Researcher: The target is the nickel uptake substrate-specific transmembrane region from Planctomycetota, possibly just one domain of it.

Target sequence: MIHTQRRCYSSMLLLPLMLMAFGCSEEGPKLGTVSGTVTLDGEPLPNAQLMFTPRGEGRPSTASTDENGMYKLAYTAGKKGALTGSHRVSITTAVDQYSDEATGKRVEAVEEKLPAKYHQKSELTAEIQEGSNTIDFSLESQ

Starting binder: QDFYDDFYRFFRQFDEEESEEEAERAFLRYMLREMLEAEEGDEEDGEEFFRNNYNLFRRWLRAR

The two are predicted to dock like this:
Amino acid sequence: MIHTQRRCYSSMLLLPLMLMAFGCSEEGPKLGTVSGTVTLDGEPLPNAQLMFTPRGEGRPSTASTDENGMYKLAYTAGKKGALTGSHRVSITTAVDQYSDEATGKRVEAVEEKLPAKYHQKSELTAEIQEGSNTIDFSLESQ
Amino acid sequence: QDFYDDFYRFFRQFDEEESEEEAERAFLRYMLREMLEAEEGDEEDGEEFFRNNYNLFRRWLRAR
């Protein structure tokens, strides 16, 4: 009649789960705000797409540059910035051709202007601290 | 291949679907949910966020 003793262990798992839920009191991930500029051969690079990917666990943060080459990272639709810590960075300018369902217009493809060392074989990194981070990228077309 | 494993691991959650059409629908549902739950009322920021992530999702989809 050994199997009766093992059921007591199952009940104990429920108590730790309740304590974990109580202890997870809505402190979100630690983020730092991130902004900066991107230039190519010394000139502002508009419509570049940035992706900051943490080296550890966690989701990436993304942005695009405006007409002045300036960007601000978004972590989610409602939260700005990026996770604190070390990140790898990818910057691209290519856009695939597709049909935009909202407008009914075909979005034309844009060719990639940046060398692979900024995206496919990225050598770019960033260190994100709590608070405000300003990170600029001065790229070369080579 | 380290670049794909590092940068695109977030999009792998959509690779569980049978087809690219289903993966795209799953991505669009995820993005819509995020935009509807966002606290910001700025419609322009929401459109930019969607566009950036959609472009990256499409690059991942093509390269996988």
């Amino acid at each position: 009649m050994i199997h009766t003793q093992r059921r007591c262990y199952s009940s104990m798992l429920l108590l730790p789960l309740m304590l974990m839920a109580f202890g997870c009191s809505e402190e979100g991930p630690k983020l730092g705000t991130v902004s900066g500029t991107v230039t190519l051969d010394g000139e502002p690079l508009p419509n570049a797409q940035l992706m900051f990917t943490p080296r550890g666990e966690g989701r990436p943060s993304t942005a695009s540059t405006d007409e002045n080459g300036m960007y601000k990272l978004a972590y989610t639709a409602g939260k700005k910035g990026a996770l604190t810590g070390s990140h790898r960075v990818s910057i691209t300018t290519a856009v695939d051709q597709y049909s935009d369902e909202a407008t009914g217009k075909r979005v034309e493809a844009v060719e990639e202007k940046l060398p692979a060392k900024y995206h496919q074989k990225s050598e770019l990194t960033a260190e994100i601290q709590e608070g405000s981070n300003t990170i600029d990228f001065s790229l070369e077309s080579q | 291949q380290d670049f794909y494993d590092d940068f695109y691991r977030f999009f792998r959650q959509f690779d569980e679907e049978e087809s690219e059409e289903e993966a795209e629908r799953a991505f669009l549902r995820y993005m819509l949910r995020e935009m509807l739950e966002a606290e910001e009322g700025d419609e322009e920021d929401g459109e930019e966020f969607f566009r950036n992530n959609y472009n990256l999702f499409r690059r991942w989809l093509r390269a996988r």

Modeller: All structures and binding changes here are computed predictions, not laboratory measurements.

Researcher: Is it correct to say that R9N/R59Y outperforms the starting binder, our baseline?

Modeller: No, predicted binding is on par, so the baseline stays. Binder R9 hydrogen-bonds to the backbone of target P54 and G56, whereas the shorter asparagine finds no lasting partner. Binder Y59 keeps the arginine's contact with target T92 and adds hydrogen bonds to H119 and the Q120 backbone. Binder D6 also loses its salt bridge to target R88. Gains and losses may cancel.

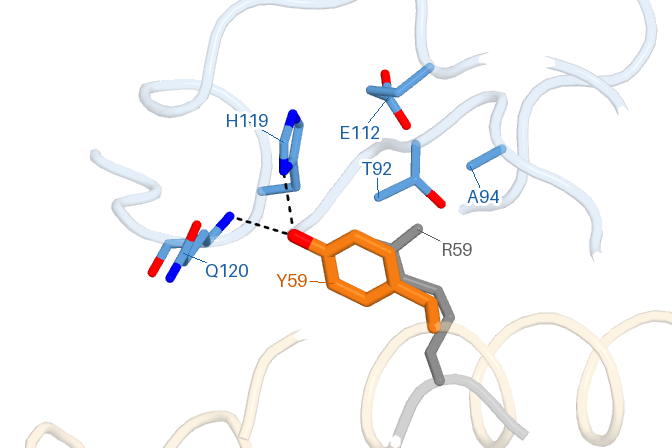
Binder swap R59Y, with the old side chain gray, the new one orange, and target residues including T92, H119 and Q120 blue. Only one of the repeated predictions is pictured each time, with dashes for its possible hydrogen bonds; a bond that most other predictions lack is treated as absent in the text.

Researcher: Does L56H/R58N hurt binding?

Modeller: Yes, it is predicted to. In the binder's third helix, L56 rests against target M51 and T62. Histidine keeps both and adds Q49 and a hydrogen bond to the target's L50 backbone. Binder position 58 goes from brushing target D96, Q97 and Y98 to brushing only D96. A polar ring beside methionine, or the loss of positive charge near aspartate, could be the cost.

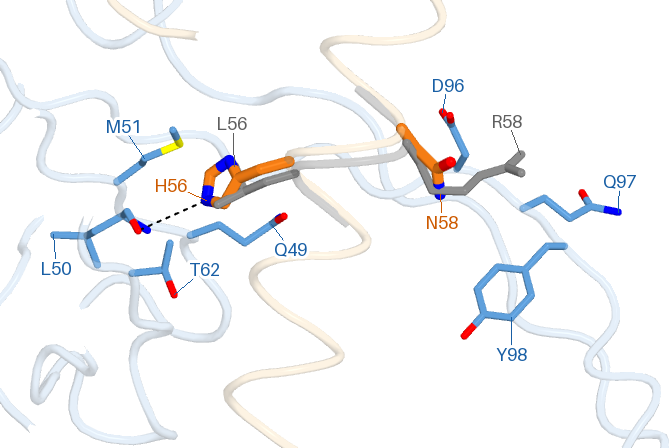
Binder swaps L56H/R58N with target Q49, L50, M51, T62 and D96.

Researcher: Consider R9L/D45Q. Does it raise, lower or preserve binding?

Modeller: It lowers predicted binding. Leucine's side chain cannot make binder R9's hydrogen bonds to the target backbone. Binder Q45 still touches target K80 but lacks the charge for aspartate's salt bridge. Either loss could contribute.

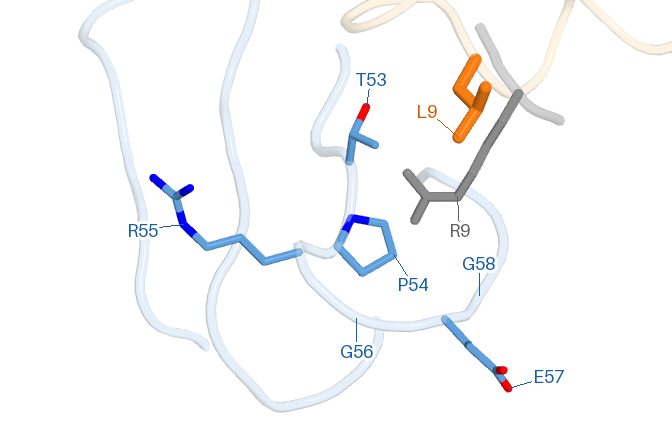
Binder swap R9L with target P54, R55 and G56.

Researcher: Is E34R/R59K going to bind worse?

Modeller: Yes, far worse in the prediction. The binder cannot be placed reliably, so its new contacts are unknown. In the baseline, binder E34 pairs with target R59, and binder R59 lies against target T92. Reversing the charge at 34 plausibly sets two arginines against each other, though the lysine may also matter.

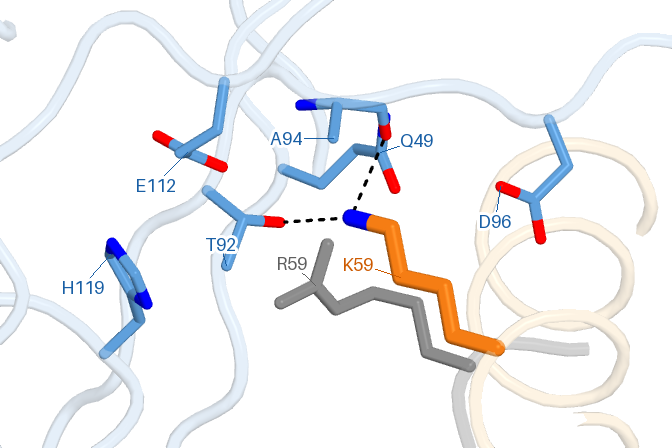
Binder swap R59K with target Q49, T92 and H119.

Researcher: Does F7L/L56A outperform the baseline?

Modeller: Yes, it is predicted to bind better and becomes the baseline. In the binder's first helix, F7 lies on target strand residues T53, R88, V89 and S90. Leucine keeps R88 and S90 and reaches M51, while its backbone hydrogen-bonds to T53. Binder A56 only grazes M51, and binder R59 gains a hydrogen bond to target Q49. Smaller side chains may let the helices settle better, but neither swap can be credited alone.

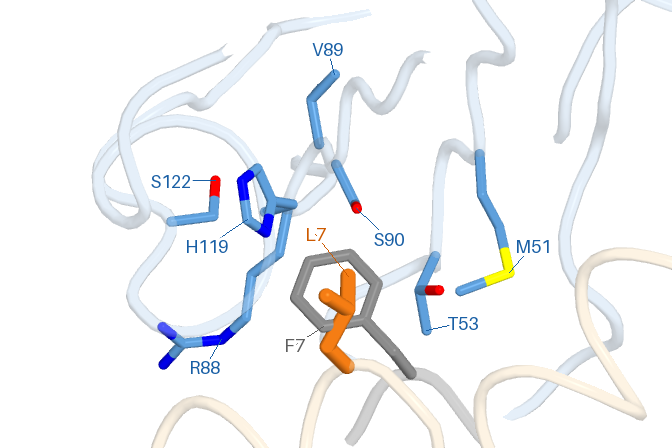
Binder swap F7L with target M51, T53, R88 and S90.

Researcher: Does D6N/A38V harm binding?

Modeller: Yes, modelled binding weakens. Neutralizing binder D6 removes its salt bridge with target R88, leaving asparagine just skimming target T53. In a binder loop, V38 touches target A77 as alanine does, so the added bulk brings no new partner. The lost charge pair is one plausible cause.

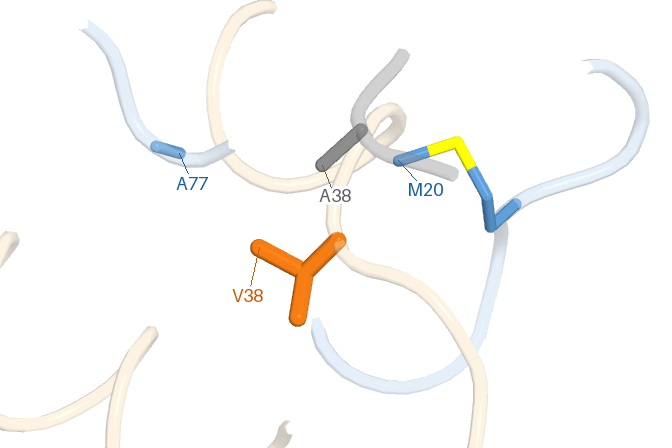
Binder swap A38V with target M20 and A77, the old binder overlaid on the new pose.

Researcher: Take D2S/G46L. Does binding rise, fall or hold?

Modeller: It rises in the prediction, and both swaps join the baseline. Binder position 2 has no persistent target contact either way. At binder position 46, leucine reaches target A77, where glycine offers nothing. Covering that methyl group and replacing a flexible glycine within a helix could both help, although D2S may contribute indirectly.

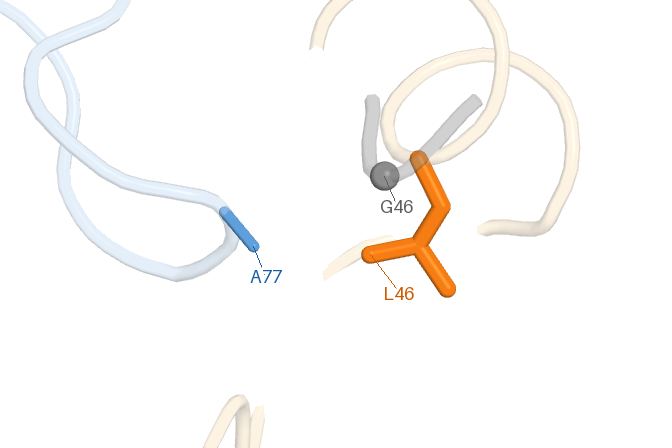
Binder swap G46L with target A77.

Researcher: Will D45M/N52H bind worse?

Modeller: Yes, it is expected to bind far worse, and no dependable arrangement emerges. In the baseline, binder D45 pairs with target K80, while binder N52 sits against target A63 and hydrogen-bonds to S64. Methionine removes the charge, and histidine may be too bulky for the amide's place along that strand.

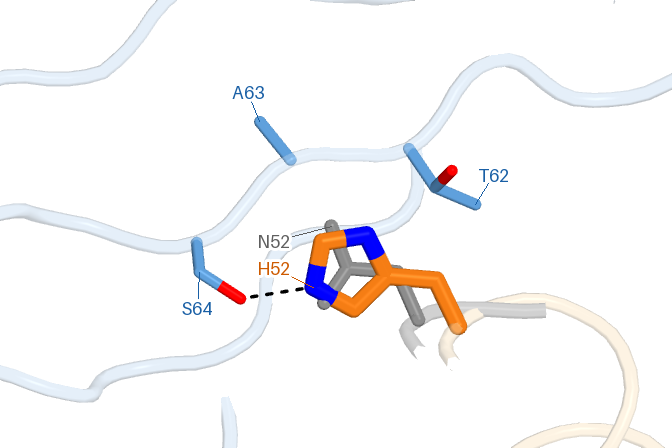
Binder swap N52H with target T62, A63 and S64.

Researcher: Is it fair to say that L7V/N53Y outperforms the baseline?

Modeller: No, it is predicted to underperform. Binder V7 retains the backbone hydrogen bond to target T53 but loses leucine's packing with M51 and S90, probably because it is shorter. Binder Y53 keeps asparagine's hydrogen bond to target R59 and trades the one to T62 for the P60 backbone. Its ring also lies against P60 and T62, which apparently does not compensate.

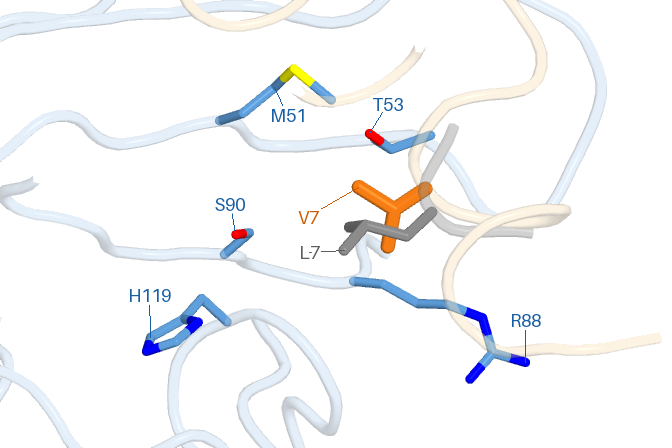
Binder swap L7V with target M51, T53 and S90.

Researcher: Does Y4R/F10L hurt binding?

Modeller: Yes, computed binding drops. Binder Y4 leans on target Q120, a contact arginine gives up. Binder L10 still meets target R59 and P60, though with a smaller side chain than phenylalanine. Nearby, binder L7 loses target T53 and S90, and binder Y8 loses M51, suggesting that the first helix sits less well despite some new contacts.

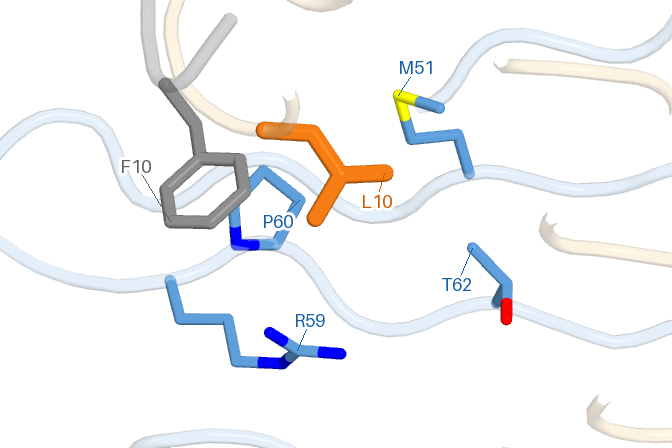
Binder swap F10L with target R59 and P60.

Researcher: Consider F3W/D45A. Does it raise, lower or preserve binding?

Modeller: It preserves predicted binding, and the baseline is unchanged. Binder W3 keeps phenylalanine's packing against target R88, adding a backbone hydrogen bond to it and contact with K121. Binder A45 gives up the salt bridge to target K80. Either that bridge is dispensable or tryptophan makes up for it.

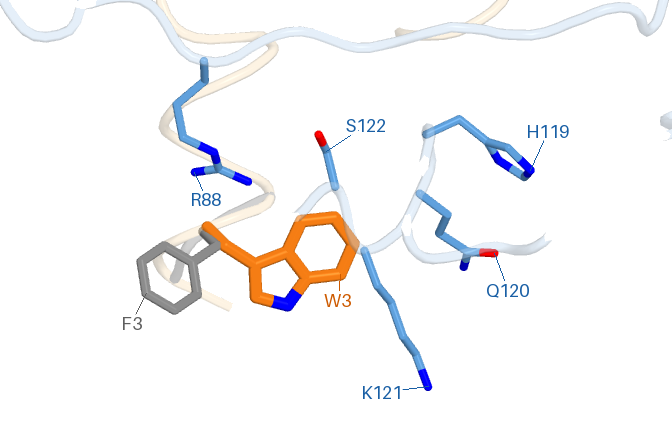
Binder swap F3W with target R88, K121 and S122.

Researcher: Is R9N/A38T going to bind worse?

Modeller: Yes, far worse by prediction. Binder N9 again loses the hydrogen bonds to target P54 and G56, while binder T38 touches target G78 as well as A77. Since R9N is tolerated alongside R59Y, either that tyrosine compensates or a branched residue suits position 38 poorly. The contacts alone don't explain so large a drop.

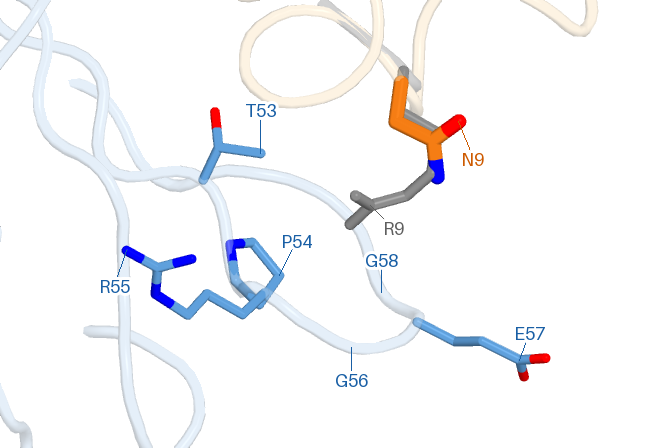
Binder swap R9N with target P54, R55 and G56.

Researcher: Does E34S/M35W do better than the baseline?

Modeller: No, its modelled binding is weaker. In this comparison, both positions in the binder's second helix are marginal before and after: 34 skims target T76 and A77, and 35 skims A77. The contacts offer no explanation.

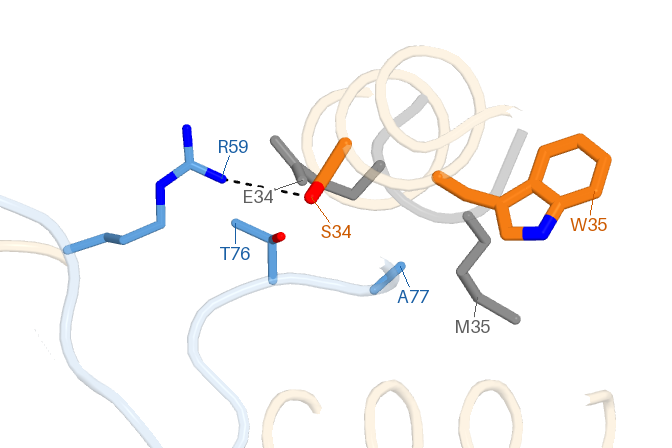
Binder swaps E34S/M35W with target R59, T76 and A77.

Researcher: Does E48V/R62K impair binding?

Modeller: Yes, according to the prediction. Binder V48 loses glutamate's faint contact with target S64. Binder R62 forms a salt bridge with target D96, which lysine hardly reaches. The charge at 62 is unchanged, so arginine's length and broad hydrogen-bonding tip may matter.

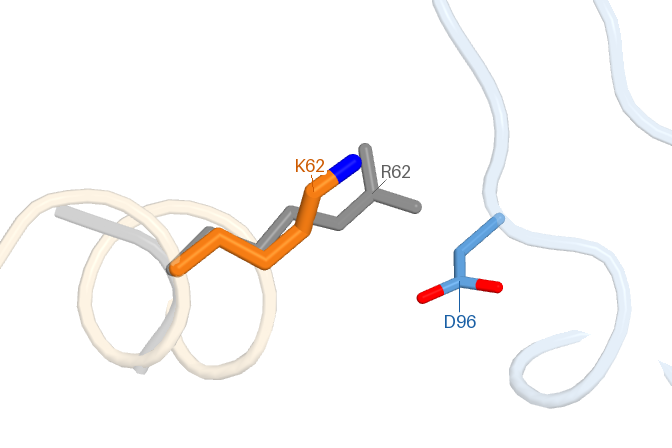
Binder swap R62K with target D96.

Researcher: With F11I/R58H, does binding rise, fall or hold?

Modeller: Predicted binding falls sharply, and the binder's placement is too uncertain to read new contacts. In the baseline, binder F11 lightly touches target M51, and binder R58 forms a salt bridge with target D96. Histidine, shorter and mostly neutral, is unlikely to sustain that bridge, and branched isoleucine may suit the first helix poorly.

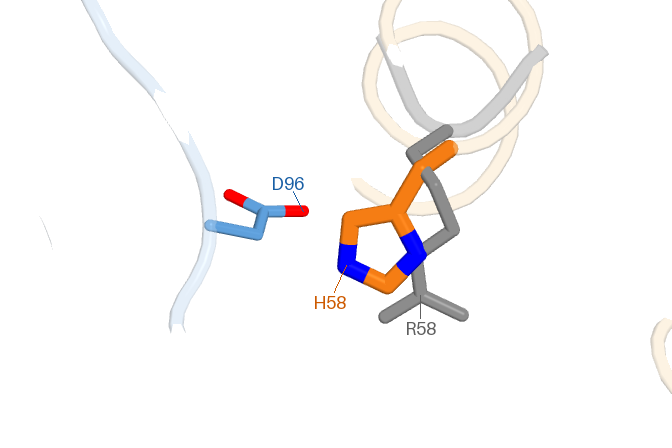
Binder swap R58H with target D96, the variant overlaid on the earlier design's pose.

Researcher: Will F49S/R58Y bind worse?

Modeller: Yes, much worse in the model. Binder F49 lies across target loop residues R59, T76 and A77, whereas serine makes only glancing contacts. Binder Y58 touches target D96 without arginine's salt bridge, and binder Y30 loses its hydrogen bond to target R59. Losing both a broad aromatic surface and a charge pair could account for it.

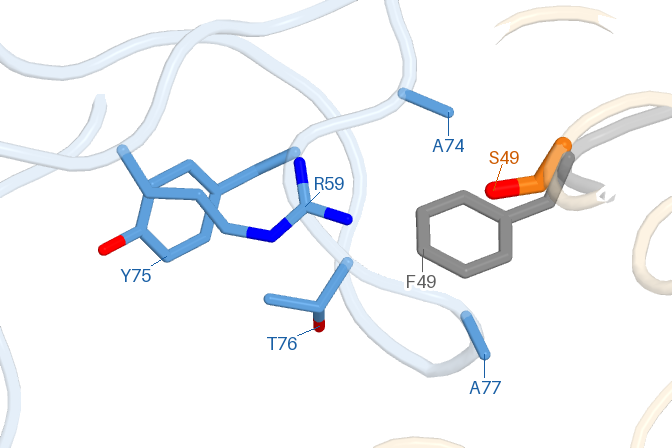
Binder swap F49S with target R59, A74, T76 and A77.

Researcher: Is it correct to say that D6F/N53K outperforms the baseline?

Modeller: No, it is predicted to fall far short, with no trustworthy bound structure. Here the baseline's D6 only brushes target T53 and R88, while its N53 hydrogen-bonds to target R59 and T62. Lysine would bring positive charge beside target R59, and phenylalanine removes negative charge near R88, so both may be poor matches.

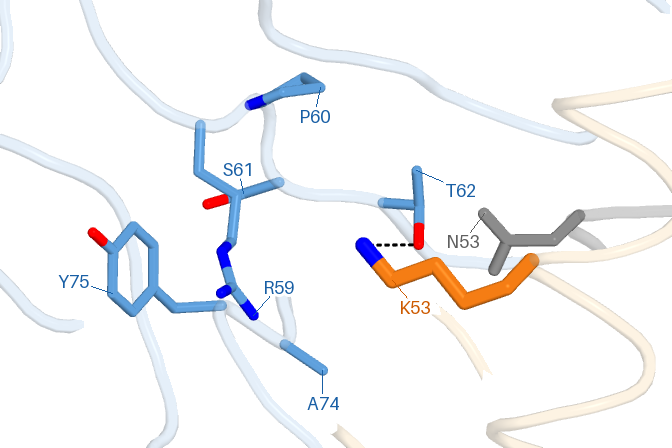
Binder swap N53K with target R59, P60 and T62.

Researcher: Does D15G/M35R hurt binding?

Modeller: No, it helps predicted binding and becomes the baseline. Binder loop position 15 has no stable target contact before or after, and R35 loses methionine's slight touch on target A77. Elsewhere, binder E34 gains contact with target T76 and a hydrogen bond to the A77 backbone, and binder E48 bonds to the target's S64 backbone. The benefit seems indirect, perhaps through how the helices settle.

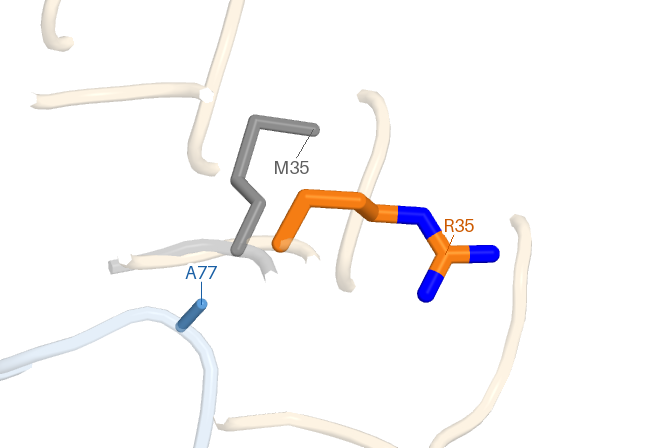
Binder swap M35R with target A77.

Researcher: Consider F11Y/N55R. Does it raise, lower or preserve binding?

Modeller: It greatly lowers predicted binding, and the binder shifts on the target. Binder Y11 loses phenylalanine's packing with target M51. Binder R55 lies against target V95 instead of making asparagine's hydrogen bond to Q49. The added hydroxyl or the longer charged side chain could drive the shift.

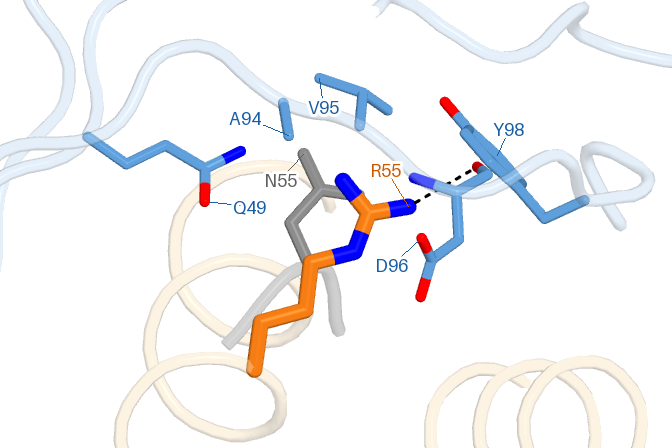
Binder swap N55R with target Q49, V95 and D96.

Researcher: Which design is best overall?

Modeller: The one carrying D2S/F7L/D15G/M35R/G46L/L56A. It is predicted to bind far better than the starting binder, with a confidently modelled interface.

Final sequence: QSFYDDLYRFFRQFGEEESEEEAERAFLRYMLRERLEAEEGDEEDLEEFFRNNYNAFRRWLRAR

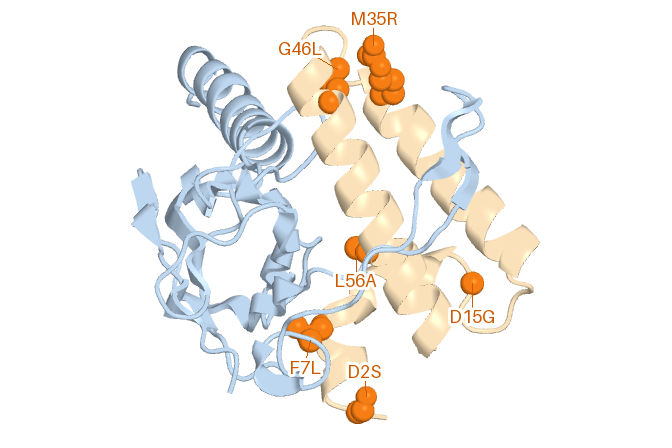
The whole final complex, with the target pale blue, the binder pale orange and side chains that differ from the start as orange spheres.

Researcher: What does this target want from a binder?

Modeller: The swaps come in pairs, so preferences at single positions are inferences. The predictions favor nonpolar packing in two areas. Binder L7, Y8 and F11 gather around target M51, with F10 nearby on target R59 and P60. Binder A38, L46 and F49 cover the target loop around A77. Fit seems to matter more than bulk: leucine at 7 does well together with a small alanine at 56.

Around that packing, they favor arginine at binder 9 for the target's P54 and G56 backbone, arginines at 58 and 62 for target D96, and aspartate at 6 for target R88. Compact asparagines suit binder 52, 53 and 55, hydrogen-bonding to target S64, to R59 and T62, and to Q49, respectively. Binder positions 3, 45 and 59 look more flexible, since each changes in a design that holds level.

The predictions argue against positive charge at binder 34 or 53, near target R59, and against valine at 7, valine or threonine at 38, replacing F11, shrinking F49, or giving up the arginines that face target D96.